# A two-helix minibinder against a KaiC-like domain

The binder covered a largely hydrophobic surface of a bacterial KaiC-like domain-containing protein, formed by short helical stretches, a strand and the loops around them. All structures were computed rather than measured, as was every judgement of whether a change strengthened, weakened or preserved binding.

Target: MNNINEKLAQMSGGEVIAIDVPADGIMRANVEIIKNLHAQGYVGVYIALSKNYQELAQIFDYAGIDKTKLYIVDGISNVYGSALSKLPNVKYVDSPSAIKTIDGAVKDFLDTIQGDKKFVLLDSATVLLLYNSFEQVVSLCGMLSERAKKDRSVCIIMSLFLGVPNKKMSEGLVAVVDEFVSFS

Starting binder: MKLTKKERKERTRRGVRSEREELNAPEKRVDKYHKKGTVDDEEYNNFKRRKKALDKSLDEAAK

The predicted pose of the binder on its target:
């Protein structure tokens, strides 16, 4: 299954897509997505809810990702009391439960990016359910989706695992995403 | 590449196992910080309730 590569090649701005991938494939999928979009000239905002910035930086360095083309919203370092690197491309929010603050940090970074090719990568909607009600998760996803609808320079990519029979989550996300794409 | 029904089931079960492993790290962290007193009882109980619900969904997917 290589639907994501075909979808990424067809992106022209304003898309809101959900990527269904098992947890052990999410990081590889995200790296592949970032590299593909960077090669097309996009600059991204990465919402980090599974791994904090320190963990991600190591993965990105190993994978050869240009970190100057990424802005990180770190939602978990503060919860664990981790040492926070003071970097202009990283914002630390208080917790993964602070969905309005997460969205605000995304907006601030999107406003910083020059040009008309921007993406937001949410890693991941499933992990948000550990910290938020279902309604709050859909609300954050809806706020991000509205940004792409109002500003066609922005694409939204959401990673999650839909292999579980979570009908409520699927139905909630159908209203906010344009397409569900399987990653193999 | 077209997978058989048996092969699709095996991929799903691997994905469920992978998802459980990813949820363990956040759970270990909340346990640690609740013990230290920096995560209060309400936040801890909410997390545990949500984790249990996700585990139930994973159990159903793996059958």
């Amino acid at each position: 299954m290589n639907n994501i590569n075909e979808k990424l090649a067809q992106m022209s701005g304003g898309e809101v897509i959900a990527i269904d991938v098992p947890a052990d494939g999410i990081m590889r999928a995200n790296v592949e997505i970032i590299k593909n979009l960077h090669a097309q000239g996009y600059v991204g905002v990465y919402i980090a809810l599974s791994k904090n910035y320190q963990e991600l930086a190591q993965i990105f360095d190993y994978a050869g990702i240009d970190k100057t083309k990424l802005y990180i919203v770190d939602g978990i370092s503060n919860v664990y009391g981790s040492a926070l690197s003071k970097l202009p491309n990283v914002k630390y929010v208080d917790s993964p439960s602070a969905i309005k603050t997460i969205d605000g940090a995304v907006k601030d970074f999107l406003d910083t990016i020059q040009g008309d090719k921007k993406f937001v990568l949410l890693d991941s909607a499933t992990v948000l359910l550990l910290y938020n009600s279902f309604e709050q998760v859909v609300s954050l996803c809806g706020m991000l989706s509205e940004r792409a609808k109002k500003d066609r320079s922005v694409c939204i990519i959401m990673s999650l695992f839909l292999g579980v029979p979570n009908k409520k989550m699927s139905e909630g996300l159908v209203a906010v995403v344009d397409e569900f794409v399987s990653f193999s | 590449m077209k997978l058989t029904k048996k092969e699709r089931k095996e991929r799903t079960r691997r994905g469920v196992r992978s998802e459980r492993e990813e949820l363990n790290a956040p759970e270990k962290r909340v346990d640690k910080y609740h013990k230290k007193g920096t995560v209060d009882d309400e936040e801890y109980n909410n997390f545990k309730r949500r984790k249990k619900a996700l585990d139930k969904s994973l159990d159903e997917a793996a059958k």

Binder helix 1 ran from the target's A23, D24 and F161, past L130, to Y80. Helix 2 returned across target residues 129–132 toward V164 and P165. Each variant was built on the best design so far, called the template, and compared with it.

## Polar contacts and packing along both helices

The predicted grip of the S18N/R29Y/R50E variant on the target loosened sharply. Binder S18 and R50 had hydrogen-bonded to the backbone of target D24 and N132, and R29 had formed a salt bridge with target E55. The variant could not be placed reliably, and any of the three changes might have been responsible.

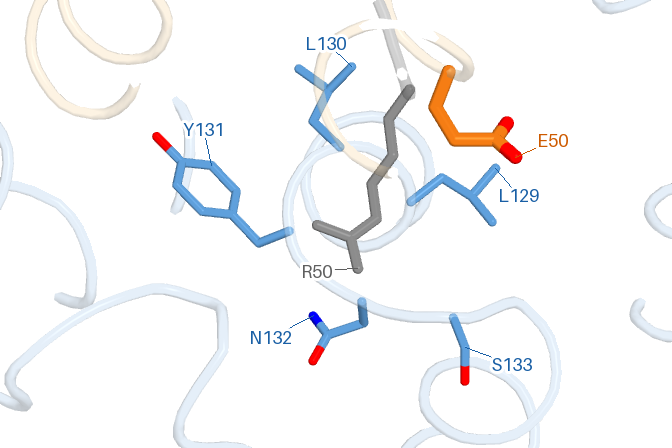
R50E beside target residues 129–133, with the old side chain in gray, the new one in orange and the target's residues in blue. Each close-up shows one of several predicted models, with close polar atoms joined by dashes; the text goes by what most predictions agree on, which may be fewer bonds.

When edited by V16L/R29K/L54N, the binder was expected to hold the target about as strongly. L16 added target V164 to valine's F161 contact, and K29 kept the salt bridge. N54 exchanged packing on target L129 and L130 for a hydrogen bond to the L129 backbone, perhaps an even trade.

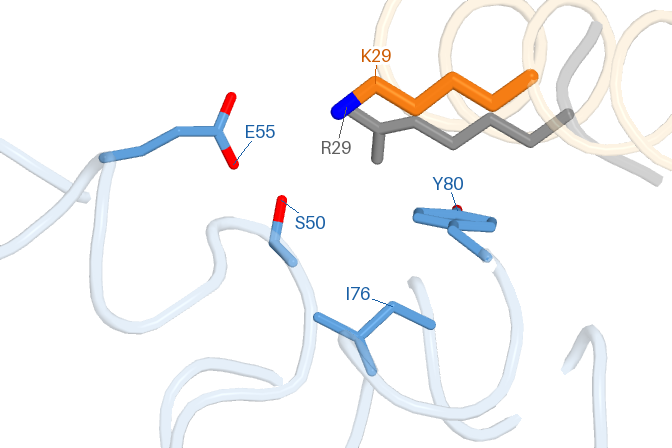
R29K with target S50, E55, I76 and Y80.

For G15F/E22Q, computed affinity was similar to the template's. In helix 1, glycine had hardly reached the target, whereas F15 rested on its P22. Q22 gave up a salt bridge with target K51 but touched F161. The pose shifted, and gains and losses may have cancelled.

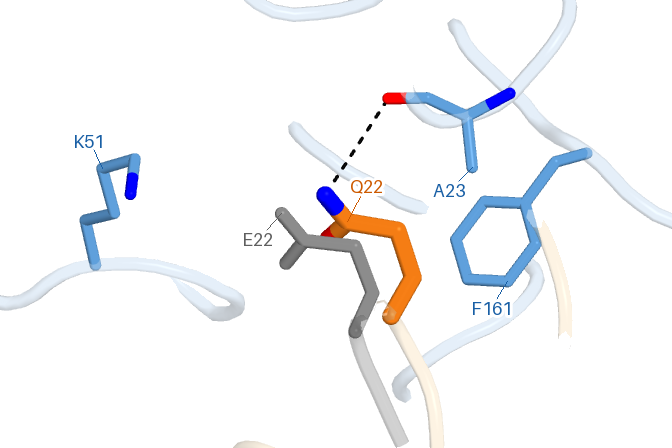
E22Q with target A23, K51 and F161.

## The patch around target L130

R50A made predicted binding weaker. The arginine in helix 2 had lain along target residues 129–132 and hydrogen-bonded to the backbone there. A methyl group offers neither that reach nor a donor, which may explain why no dependable pose emerged.

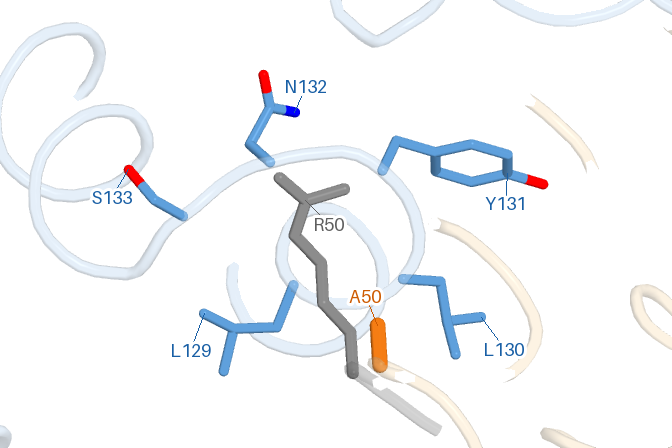
R50A with target residues 129–133.

As a variant of the template, L23K/F47Y/K51P was modelled as a weaker binder. All three original residues had leaned on target L130, with F47 also meeting Y131. The new pose was uncertain, though a charge against leucine and a proline within helix 2 were both plausible liabilities.

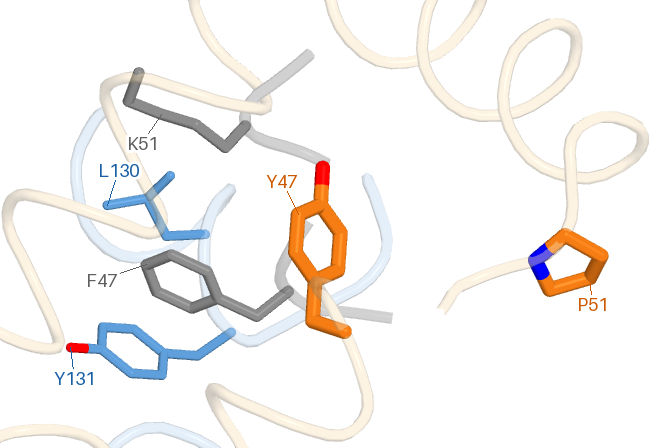
F47Y and K51P with target L130 and Y131, the variant laid onto the earlier design's pose.

The computed grip of F47Y/L54A/A61N loosened greatly, again without a trustworthy pose. These helix 2 positions had covered target L129, L130, Y131 and V164. Shrinking one side chain and making two more polar probably eroded that hydrophobic face. F47Y was never tested alone, so its share remained unknown.

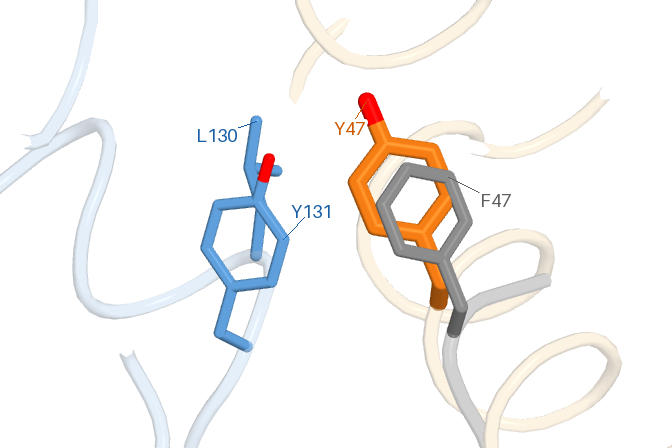
F47Y with target L130 and Y131.

## Helix 1, from target Y80 to P22

With R29K alone, the binder was expected to bind about as strongly as before. Lysine preserved both the salt bridge to target E55 and the packing on Y80, so either long, positive side chain seemed adequate.

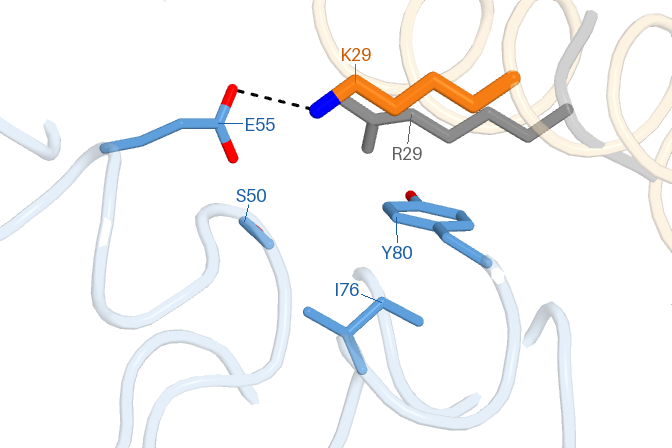
R29K near target S50, E55, I76 and Y80.

The predicted affinity of E19F/E60T was also close to the template's. Binder E19 had touched target A23 and F161 and hydrogen-bonded to the A23 backbone, while F19 lay on T126 and V127 instead. T60 lost contact with target P165. The new aromatic packing may have just offset these losses.

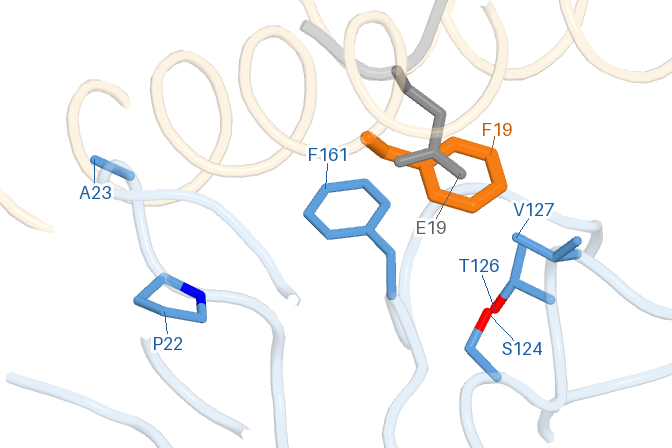
E19F with target P22, A23, T126, V127 and F161.

G15L made modelled binding far stronger, and this variant became the template. Where glycine had only grazed target P22 and F161, leucine packed against P22. Binder E22 and L23 gained contact with target F161, while V16 moved from F161 to V164. Leucine probably both filled a hydrophobic gap and steadied helix 1, since it favors a helix much more than glycine does.

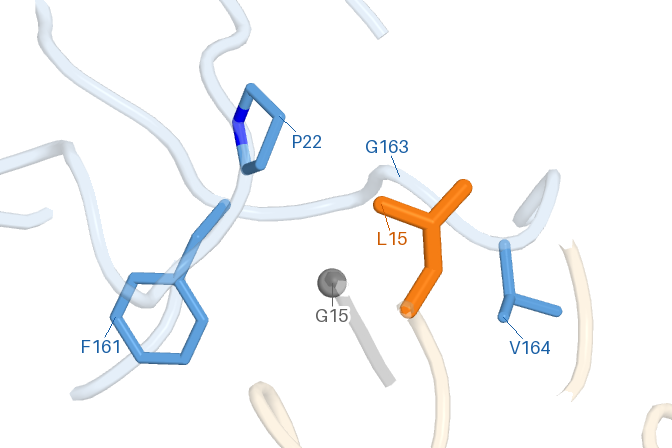
G15L with target P22, F161, G163 and V164.

## The centre of the interface and its flanks

Relative to the new template, P26L was predicted to be a much weaker binder. The proline in helix 1 had sat on target L130, but leucine only brushed S50, Y80, V127 and L130. Binder V16 also lost target V164, although R29 regained its salt bridge. The larger side chain apparently could not seat itself in this setting.

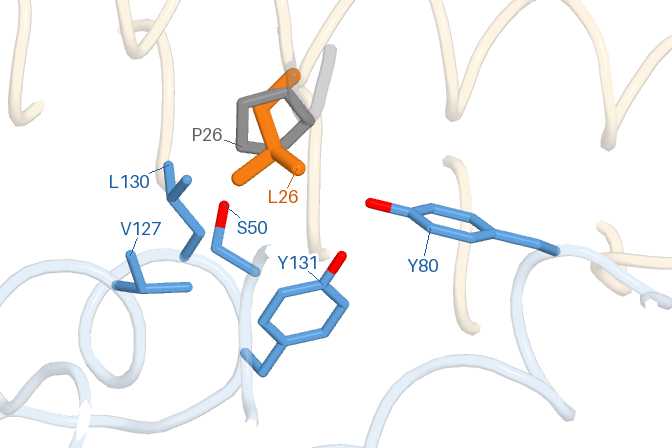
P26L with target S50, Y80, V127, L130 and Y131.

The modelled grip of Y33R/F47L loosened markedly. R33 traded tyrosine's packing on target Y80 for contact with G81 and backbone hydrogen bonds to N78 and V79. L47 kept target Y131 but no longer reached L130. The new polar contacts seemingly could not make up for removing two aromatic rings.

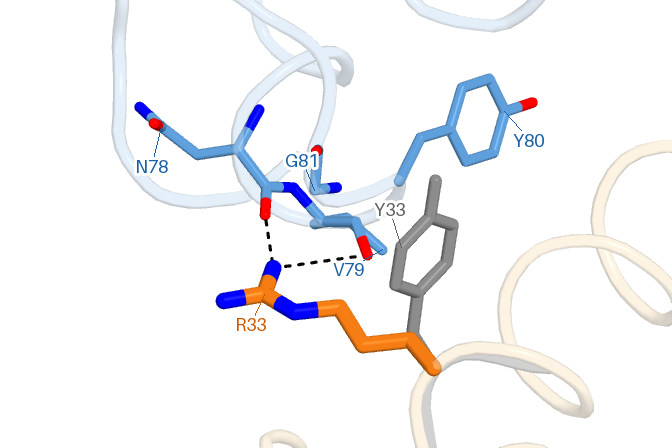
Y33R with target N78, V79, Y80 and G81.

Edited by E19Q/P26V/R50K, the binder was expected to bind far less strongly. V26 still touched target L130, but Q19 left F161 for T126. K50 retained only L130, losing arginine's hydrogen bonds to the target backbone at Y131 and N132. The whole pose shifted, so the damage could not be assigned to one change.

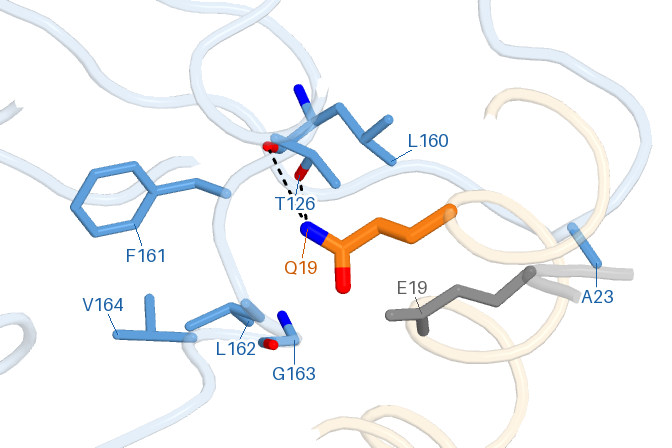
E19Q with target A23, T126 and residues 160–164.

## Around target F161 and L130

For L15I/E22L/A53M, computed affinity was much lower. I15 lost leucine's contact with target P22 and barely reached L162. Binder L22 kept target A23 but lost F161, as did binder L23, while position 53 made no lasting contact before or after. Shape seemed to matter more here than added hydrophobicity.

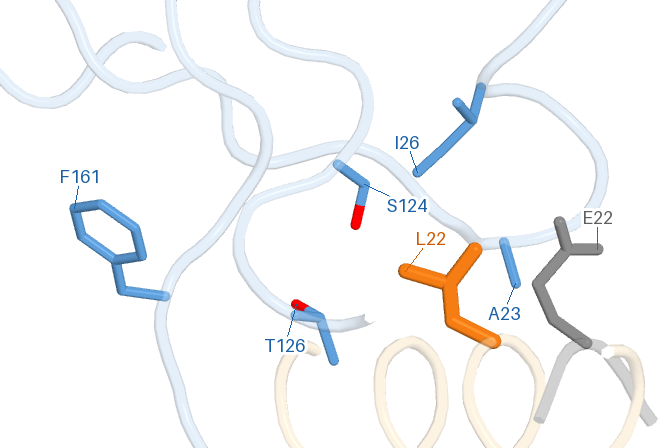
E22L with target A23, I26, S124, T126 and F161.

E19L/A61E made predicted binding much weaker. L19 still touched target F161, but binder E22 and L23 no longer did. Near the end of helix 2, E61 met target P165 where alanine had met V164. Either change could have disturbed the fit around F161.

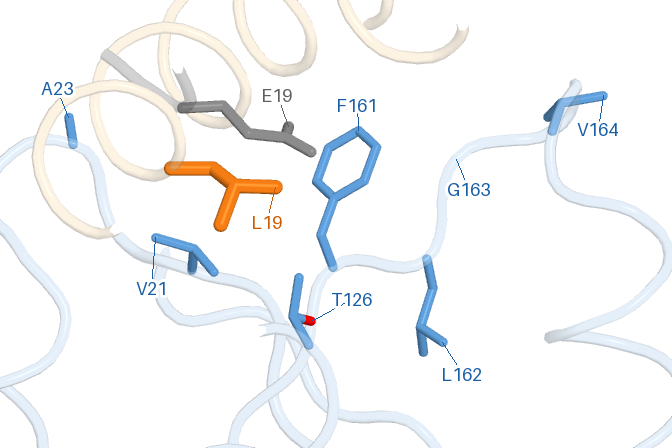
E19L with target V21, A23, T126 and residues 161–164.

As a variant of the template, P26G was computed to be a far weaker binder, with no convincing pose. Glycine removed the ring that had rested on target L130 and probably made helix 1 more flexible.

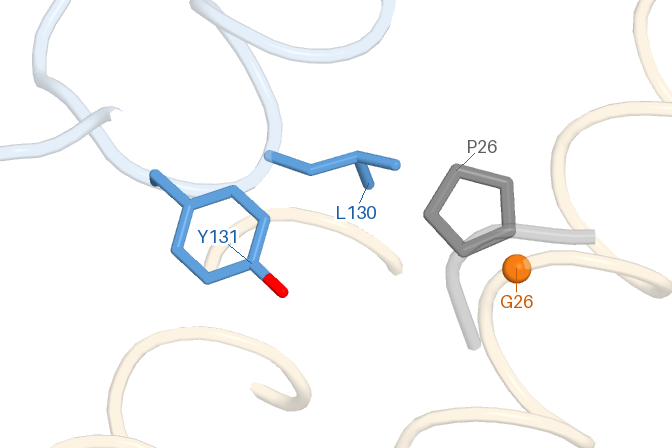
P26G with target L130 and Y131.

The predicted grip of E19A/L23F/R50N tightened, and this variant became the template. A19 touched target L162 as well as F161, and F23 added T126 to leucine's contacts with L130 and F161. N50 covered less than arginine had, but hydrogen-bonded to the target backbone at L130, while binder N46 gained a bond to the Y131 backbone. Binder R11 and L15 also reached target S184. None of the changes was isolated, but arginine was evidently replaceable in this combination, perhaps because backbone hydrogen bonding survived.

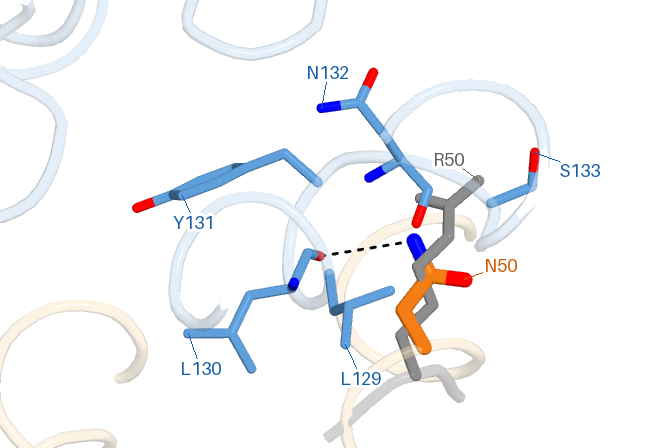
R50N with target residues 129–133.

## Between target V79 and L130

With P26L/E43L, the binder was expected to bind more strongly, and both changes were kept. In helix 2, L43 replaced glutamate's hydrogen bond to target Y80 with packing on V79. L26 now rested on target V127 as well as proline's old partner, L130. Since P26L alone had fared badly on the previous template, neighbors such as binder F23 or L43 may have let it seat differently. It was also possible that E43L supplied the whole gain.

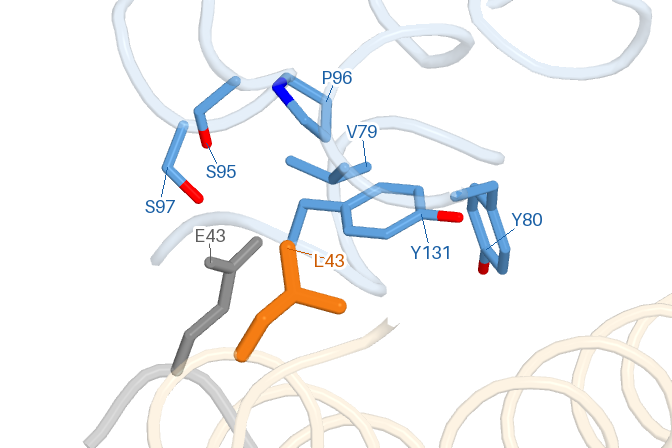
E43L with target V79, Y80, S95, P96, S97 and Y131.

## What this surface favors

The best design carried G15L/E19A/L23F/P26L/E43L/R50N. It had a confidently modelled interface and was predicted to bind far more strongly than the starting binder.

Final binder: MKLTKKERKERTRRLVRSAREEFNALEKRVDKYHKKGTVDDELYNNFKRNKKALDKSLDEAAK

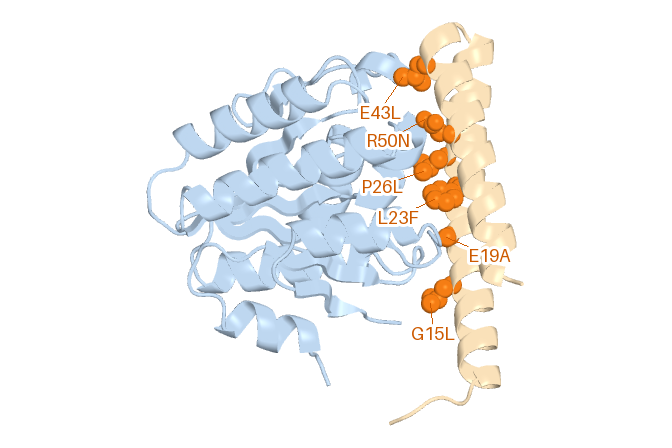
The final complex, with the target in pale blue, the binder in pale orange and side chains that differ from the start as orange spheres.

The predictions favored a hydrophobic cluster around target L130, built from binder F23, L26, F47, L54 and the aliphatic stem of K51. At one flank, leucine at binder position 15 against target P22 gave the clearest single gain, and a small A19 with a large F23 suited target F161. At the other, binder Y33 and L43 covered target Y80 and V79.

Polar side chains fitted where they found partners. Binder S18, N46 and N50 all hydrogen-bonded to the target backbone, and position 29 accepted arginine or lysine in the starting design.

The predictions argued against glycine at binder position 26 and alanine at 50, and against leucine at 26 without supporting changes. Combinations that replaced F47, put proline in helix 2 or loosened the packing on target F161 without compensating contacts also fared poorly, though their individual changes were not separated.